# Side-chain changes in a minibinder against a Sphingomonas WGR domain protein

The site on this WGR domain-containing protein, from an unclassified Sphingomonas, posed a mixed chemical problem. Its strands displayed threonines, serines and charged side chains, while an adjoining loop offered leucine and phenylalanine. A 91-residue minibinder had to cover nonpolar surface and also compensate any polar groups it took away from water. Structures and outcomes alike were computed, and nothing was measured.

Target sequence: MCFSIELAAIDAARNCRRRYRVEASQDLFGAWLVTITFGRLGTPGRTITHVADDERQARRLVTACLRVRATAPRRFGVAYRERARSVSSSWSDIVFDGPVQPATVKLASA

Starting binder: NEPPFFGSLDEIRAIVSLDPEKKTARIAYAFKENGELQFQYQVLEVEGFDLLERKMKKFLKERGLEDYFSKSEEEQEEIFEKIVEEYLEEQ

Backbone model:
């Protein structure tokens, strides 16, 4: 296991209890796997597995998944927050907090 | 049954079989629980199954394991478990 992060978006007033897990590992046969689990917090949810061509593609996919989750406040008004992580030192450059929020309107239209 | 918790750095995974009719994969997990090695298997849906199948066959061919997917699920599980045990002995 190289990377694992669990996110949750919780807002009781909006009945929002979403979870999102992204995991990256190299399997015993050398294949790079990116596994995504999502759904309502407290349920098994849905799990989808992708095979990446190499480590670089696996890192790109993980980064893209986290970037999409960072848009949650704009899309449905509730931010994802990190609940847990397990990250190897070589993957420690990938973080969920991302750059400053998209509400910096001076640089581009929203 | 899904894996019991958020994955860890000492958890080992492998795709051990593919089902082209159902577009699913059987994924193996090896981890320690209370100091004991555990094995768990789960069937998961696969996004882009044809692409995954092509990539997995390419990876296996490159490693001399072209006949792996022709083995029974029981044989595939035994192979996975043996490899994990050997890997942990080398740690």
């Amino acid at each position: 296991m190289c990377f694992s992060i669990e996110l949750a978006a919780i807002d009781a007033a909006r009945n929002c209890r979403r979870r999102y897990r992204v995991e990256a590992s190299q399997d015993l046969f050398g294949a790079w796997l990116v596994t995504i689990t999502f759904g309502r917090l407290g349920t098994p949810g849905r799990t989808i597995t992708h095979v990446a061509d190499d480590e670089r593609q696996a890192r790109r996919l993980v980064t893209a998944c986290l970037r999409v989750r960072a848009t949650a406040p704009r899309r449905f008004g509730v931010a994802y927050r990190e609940r847990a992580r397990s990250v190897s030192s070589s993957w420690s450059d990938i973080v969920f907090d991302g750059p400053v929020q998209p509400a910096t309107v001076k640089l581009a239209s929203a | 049954n899904e894996p019991p918790f958020f994955g860890s750095l000492d958890e080992i995974r492998a795709i051990v079989s593919l089902d082209p009719e159902k577009k699913t994969a059987r994924i193996a997990y090896a981890f320690k629980e209370n100091g004991e090695l555990q094995f768990q298997y789960q069937v998961l849906e696969v996004e882009g199954f044809d692409l995954l199948e092509r990539k997995m066959k390419k990876f296996l061919k490159e490693r001399g394991l072209e006949d792996y997917f022709s083995k029974s699920e029981e044989e595939q599980e035994e192979i996975f478990e043996k490899i994990v045990e050997e890997y942990l002995e080398e740690q």

All mutations were in the binder. Each variant was compared with the working design, meaning the best design up to that point.

1. Phe6Val left predicted affinity about the same and was not kept. The loop phenylalanine had lain against the target's Ser4, Ile5, Glu6, Arg21, Ala84 and Arg85, whereas valine only grazed Met1, Arg21 and Glu23. For all the surface it covered, the ring apparently contributed little net benefit.

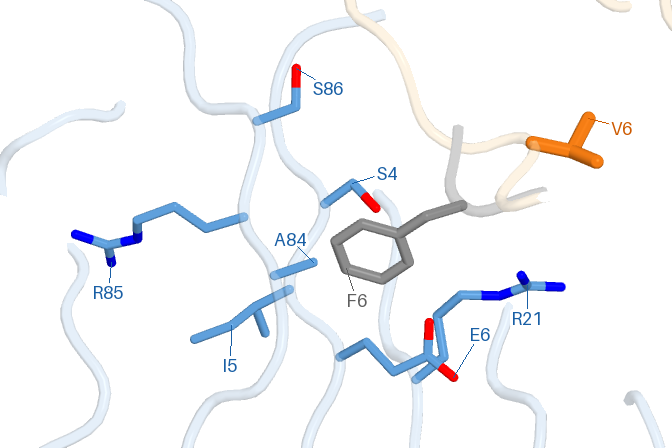
Phe6Val, with the old side chain in gray, the new one in orange and target residues, including Ser4, Glu6, Arg21 and Ala84, in blue. Each close-up shows one of several predicted models, with close polar atoms joined by dashes; some don't hold up in repeat predictions, and the text doesn't count them.

2. Leu44Thr raised predicted affinity sharply and gave the new working design. On the binder's third strand, leucine had simply rested against the target's Thr47. Threonine packed against both Thr47 and Thr49, hydrogen-bonded to their backbones and also bonded to the Thr49 side chain. A small hydroxyl-bearing residue probably suited this polar strand better than a hydrocarbon could. Farther away, the binder's Phe6 lost part of its packing, while its Pro3 gained a backbone hydrogen bond to target Arg21.

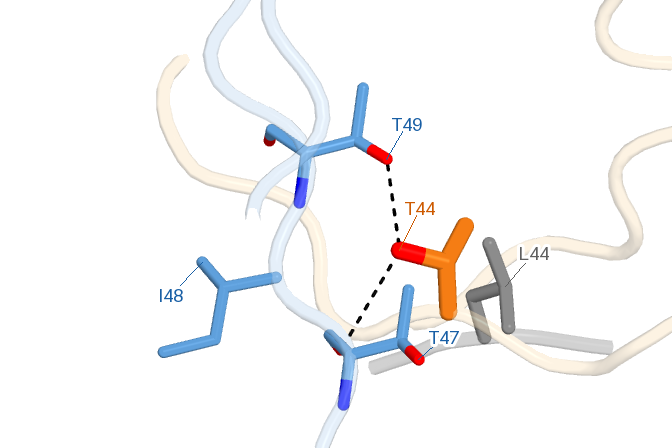
Leu44Thr beside the target's Thr47, Ile48 and Thr49.

3. Glu47Thr was predicted to be harmless, but offered no gain and was dropped. Both residues, also on the third strand, paired through the backbone with the target's Thr49 and Val51 and leaned on His50. The hold here seemed to come mostly from the main chain.

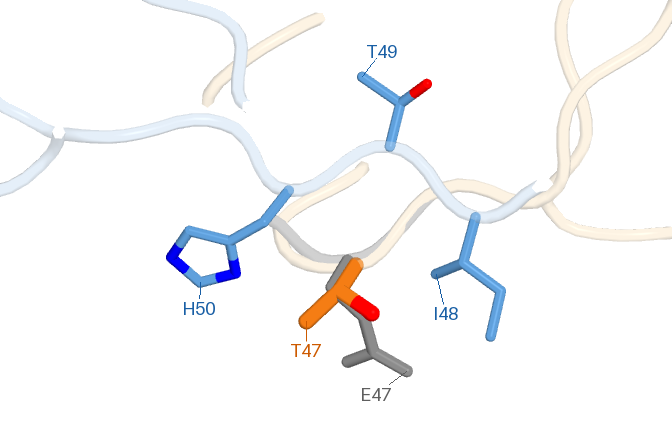
Glu47Thr with the target's Ile48, Thr49 and His50.

4. Ile15Val made no real difference to predicted binding, so isoleucine stayed. Shortening this first-strand side chain removed its contact with the target's Leu33, while a backbone hydrogen bond to Asp27 appeared. The loss and the gain may have offset each other.

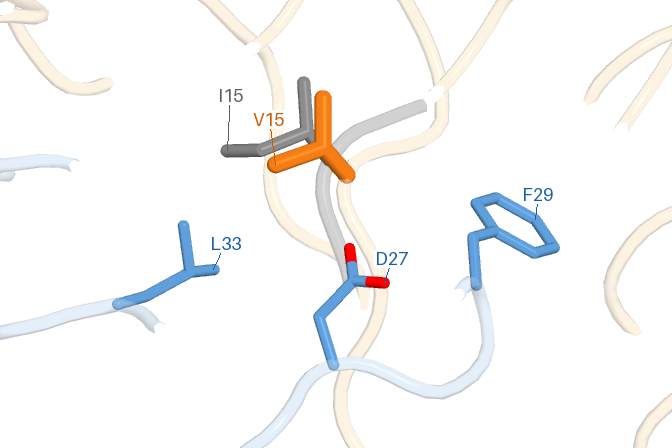
Ile15Val near the target's Asp27, Phe29 and Leu33.

5. Thr44Lys produced a far poorer predicted binder and was rejected. Lysine still touched the target's Thr47, but the hydrogen bonds to Thr47 and Thr49 disappeared and the binder shifted on the target. New contacts, including a salt bridge from binder Lys55 to target Asp53, did not compensate. A long, flexible cation presumably could not replace a hydroxyl held close to the backbone.

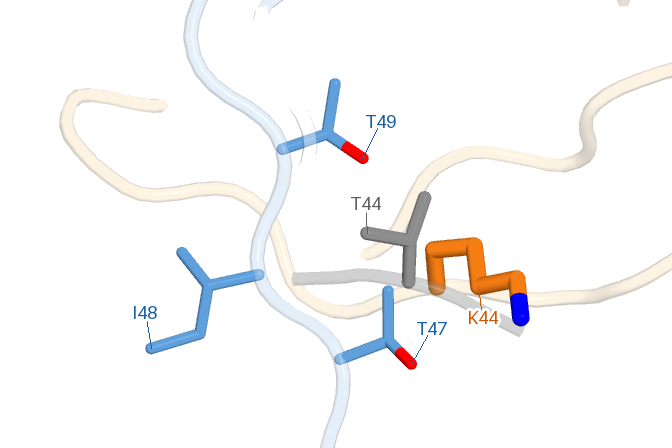
Thr44Lys beside the target's Thr47, Ile48 and Thr49.

6. Glu2Gln was neutral in the calculation and was not adopted. Near the binder's N-terminus, glutamate had formed a salt bridge with the target's Arg19 and contacted Leu41 and Gly42, but it also sat near the like charge of Glu6. Glutamine made no lasting contact, and the loop rearranged so that binder Phe6 settled against target Glu6, Arg21 and Ala84. This segment seemed to have alternative arrangements of similar worth.

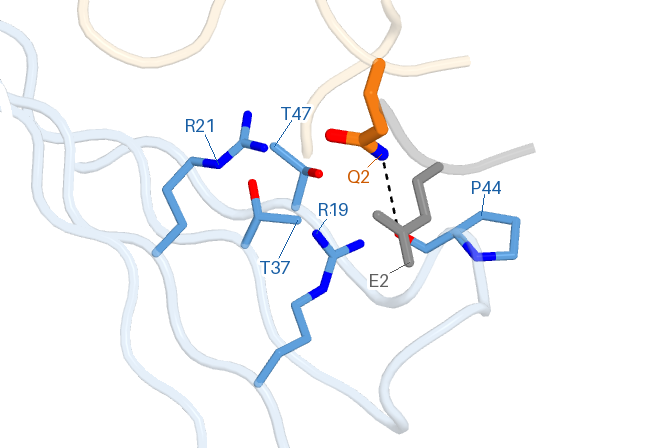
Glu2Gln, with the old binder superposed on the new pose, near the target's Arg19, Arg21 and Pro44.

7. Val43Thr was predicted to bind about equally well, and valine remained. Either side chain at this third-strand position only brushed the target's Thr47. Neighboring residues in a strand point to opposite faces, which may explain why a hydroxyl helped at position 44 and did nothing here.

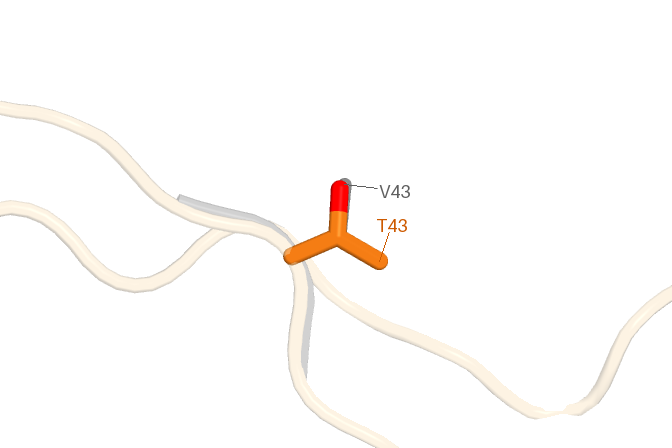
Val43Thr, with no target residue near enough to be drawn.

8. Ile12Gln did not appreciably move predicted affinity and was set aside. Glutamine lay against the target's Leu28 as the first-strand isoleucine had, perhaps using its methylene groups. Nearby, binder Arg13 exchanged its salt bridge with target Glu23 for hydrogen bonds to Ser25 and the Glu23 backbone, and binder Leu9 began pairing with the main chain of target Met1, all without net benefit.

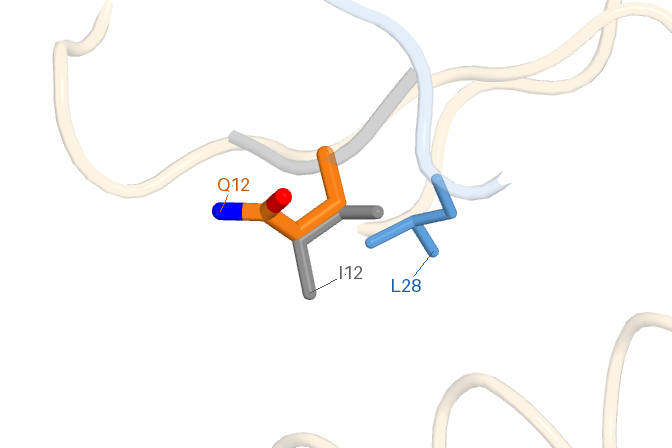
Ile12Gln against the target's Leu28.

9. Arg13Tyr and Ile15Phe, made together, lowered predicted affinity and were discarded. Arginine had packed against the target's Met1 and formed a salt bridge with Glu23. Tyrosine instead contacted Ser25 and Leu33 and hydrogen-bonded to Thr35, while phenylalanine kept isoleucine's contact with Leu33 and reached Thr49. Losing the positive charge or crowding the first strand with rings could have been responsible, but the pair's effects could not be separated.

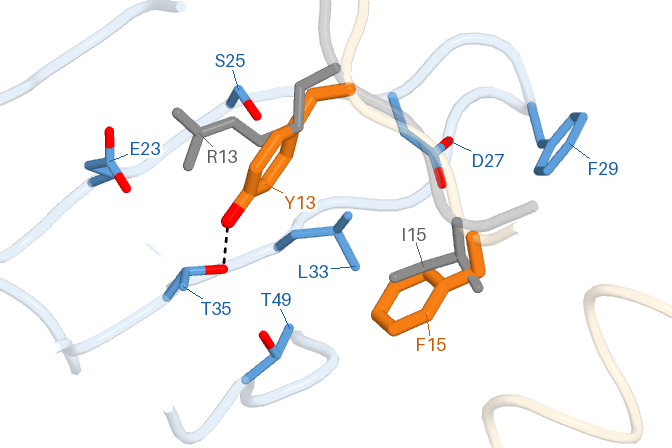
Arg13Tyr and Ile15Phe among target residues including Glu23, Ser25, Leu33, Thr35 and Thr49.

10. Glu11Thr was predicted to bind better and entered the working design. This loop residue made the same main-chain hydrogen bond with the target's Met1 before and after. The binder's Leu9 and Arg13 rearranged just as they had in the neutral Ile12Gln variant, so the contacts did not explain the gain. Removing a negative charge may have helped, or a beta-branched residue may have steadied the extended backbone leading into the first strand.

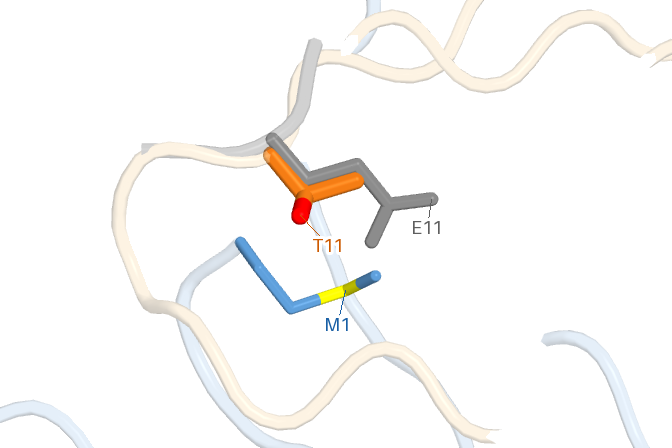
Glu11Thr next to the target's Met1.

11. Thr44Val was disfavored by the calculation, and threonine was retained. Valine kept the packing on the target's Thr47 but lost the contact with Thr49 and the hydrogen bonds to both. Because valine has nearly the shape of threonine, with a methyl in place of the hydroxyl, this was the cleanest evidence that the hydroxyl itself mattered.

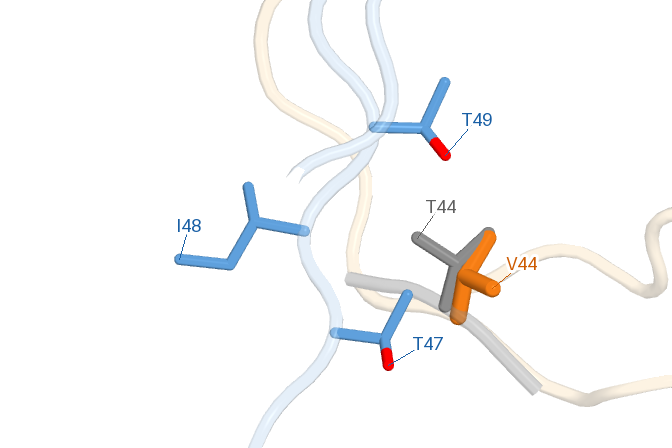
Thr44Val beside the target's Thr47, Ile48 and Thr49.

12. Gly48Leu was predicted to be harmful and was not carried forward. Glycine, in the loop just after the third strand, had lightly touched the target's Val51. Leucine found no steady partner, and the neighboring binder Glu47 lost its backbone pairing with Val51. The loop may have needed glycine's conformational freedom to keep the end of the strand in place.

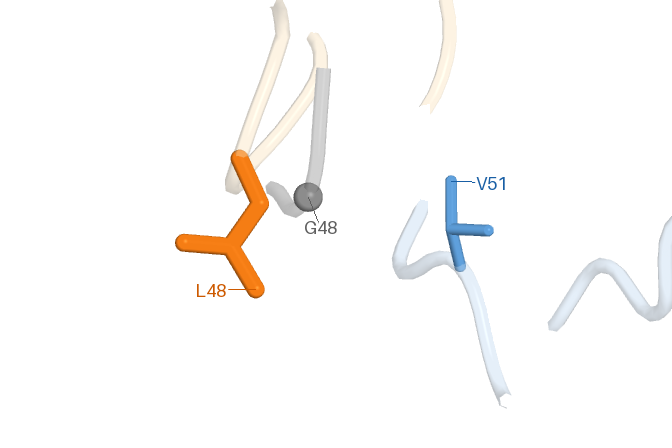
Gly48Leu near the target's Val51.

13. Thr11Val gave an equivalent predicted binder, leaving the working design unchanged. The main-chain hydrogen bond to the target's Met1 persisted. Unlike position 44, this site apparently had no need of a hydroxyl, which fitted either beta-branching or loss of charge as the source of the earlier gain.

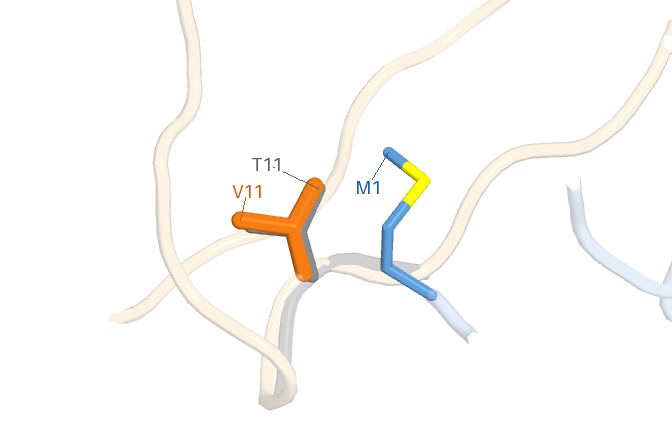
Thr11Val next to the target's Met1.

14. With Ser8Asn, predicted affinity held steady, and serine stayed. Both small polar residues made only glancing contact from this loop to the target's Met1 and Ser86, so there was probably little to gain or lose.

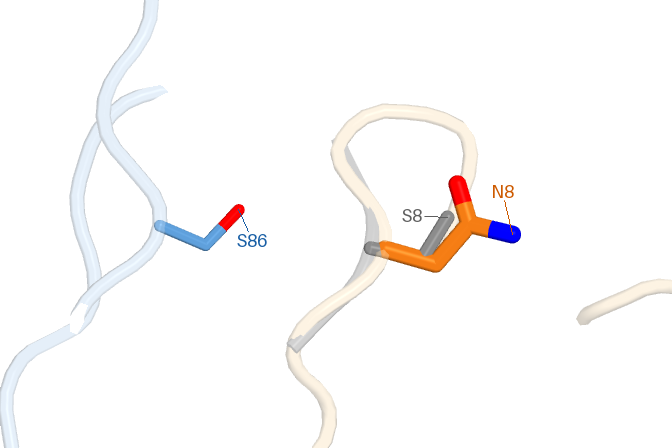
Ser8Asn near the target's Ser86.

15. Tyr29Lys was neither favored nor disfavored by the calculation and was left out. On the second strand, tyrosine had packed against the target's Met1 and Glu23 and hydrogen-bonded to the latter. Lysine formed a salt bridge with Glu23 but also approached the positive Arg21. Repulsion and lost packing may have cancelled the attraction, although the binder's N-terminal contacts shifted too.

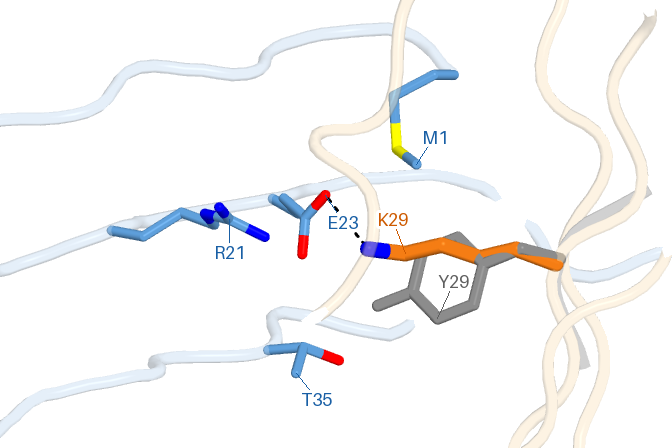
Tyr29Lys with the target's Met1, Arg21, Glu23 and Thr35.

16. Ile15Pro and Phe80Val together made a better predicted binder, and both were kept. In the first strand, proline gave up isoleucine's contact with the target's Leu33 and lay against Asp27 and Phe29. In the second helix, position 80 went from grazing target Leu28 to grazing Phe29. Binder Arg13 gained backbone pairing with Leu28, and binder Ala14 and Lys55 met target Phe29 and Gly30, respectively. The binder seemed to fit more closely around this loop, though neither mutation could be credited alone.

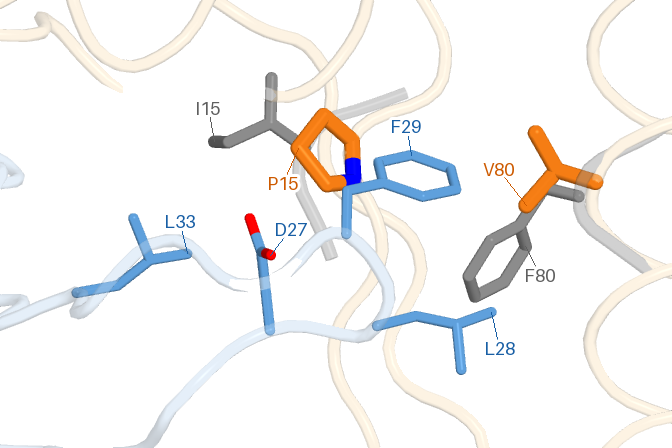
Ile15Pro and Phe80Val around the target's Asp27, Leu28, Phe29 and Leu33.

The best design overall carried Glu11Thr, Ile15Pro, Leu44Thr and Phe80Val. It was predicted to bind far better than the start, and its interface was modelled with confidence.

Final binder: NEPPFFGSLDTIRAPVSLDPEKKTARIAYAFKENGELQFQYQVTEVEGFDLLERKMKKFLKERGLEDYFSKSEEEQEEIVEKIVEEYLEEQ

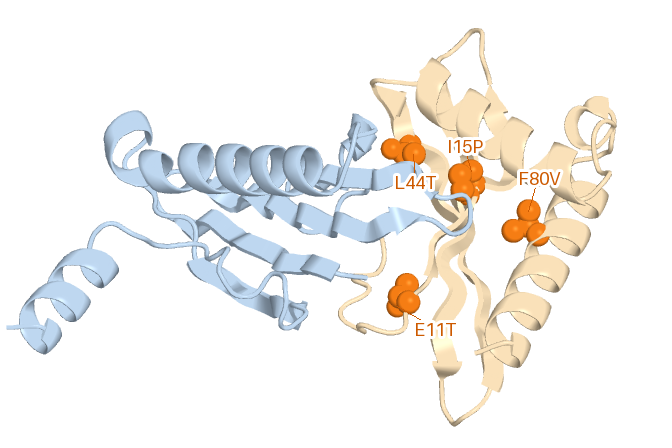
The whole final complex, with the target in pale blue, the binder in pale orange and side chains that differ from the start as orange spheres.

Above all, the predictions favored threonine at binder position 44, hydrogen-bonded to the target's Thr47 and Thr49, alongside backbone pairing from binder residues 45 and 47. They also favored an uncharged, beta-branched residue at position 11, by target Met1, and the combination of Pro15 and Val80 near target Leu28 and Phe29. That hydrophobic loop was further covered by the binder's Ile12, Ala14, Met56, Phe59, Ile83 and Tyr87.

The calculation disfavored leucine, valine or lysine at position 44, leucine in place of Gly48, and the aromatic pair at positions 13 and 15. The mutations tried at binder positions 2, 6, 8, 12, 29, 43 and 47 were tolerated without benefit. Broad packing or a new salt bridge was no guarantee of higher predicted affinity, and the largest gain came with a small polar side chain that matched the target's strand.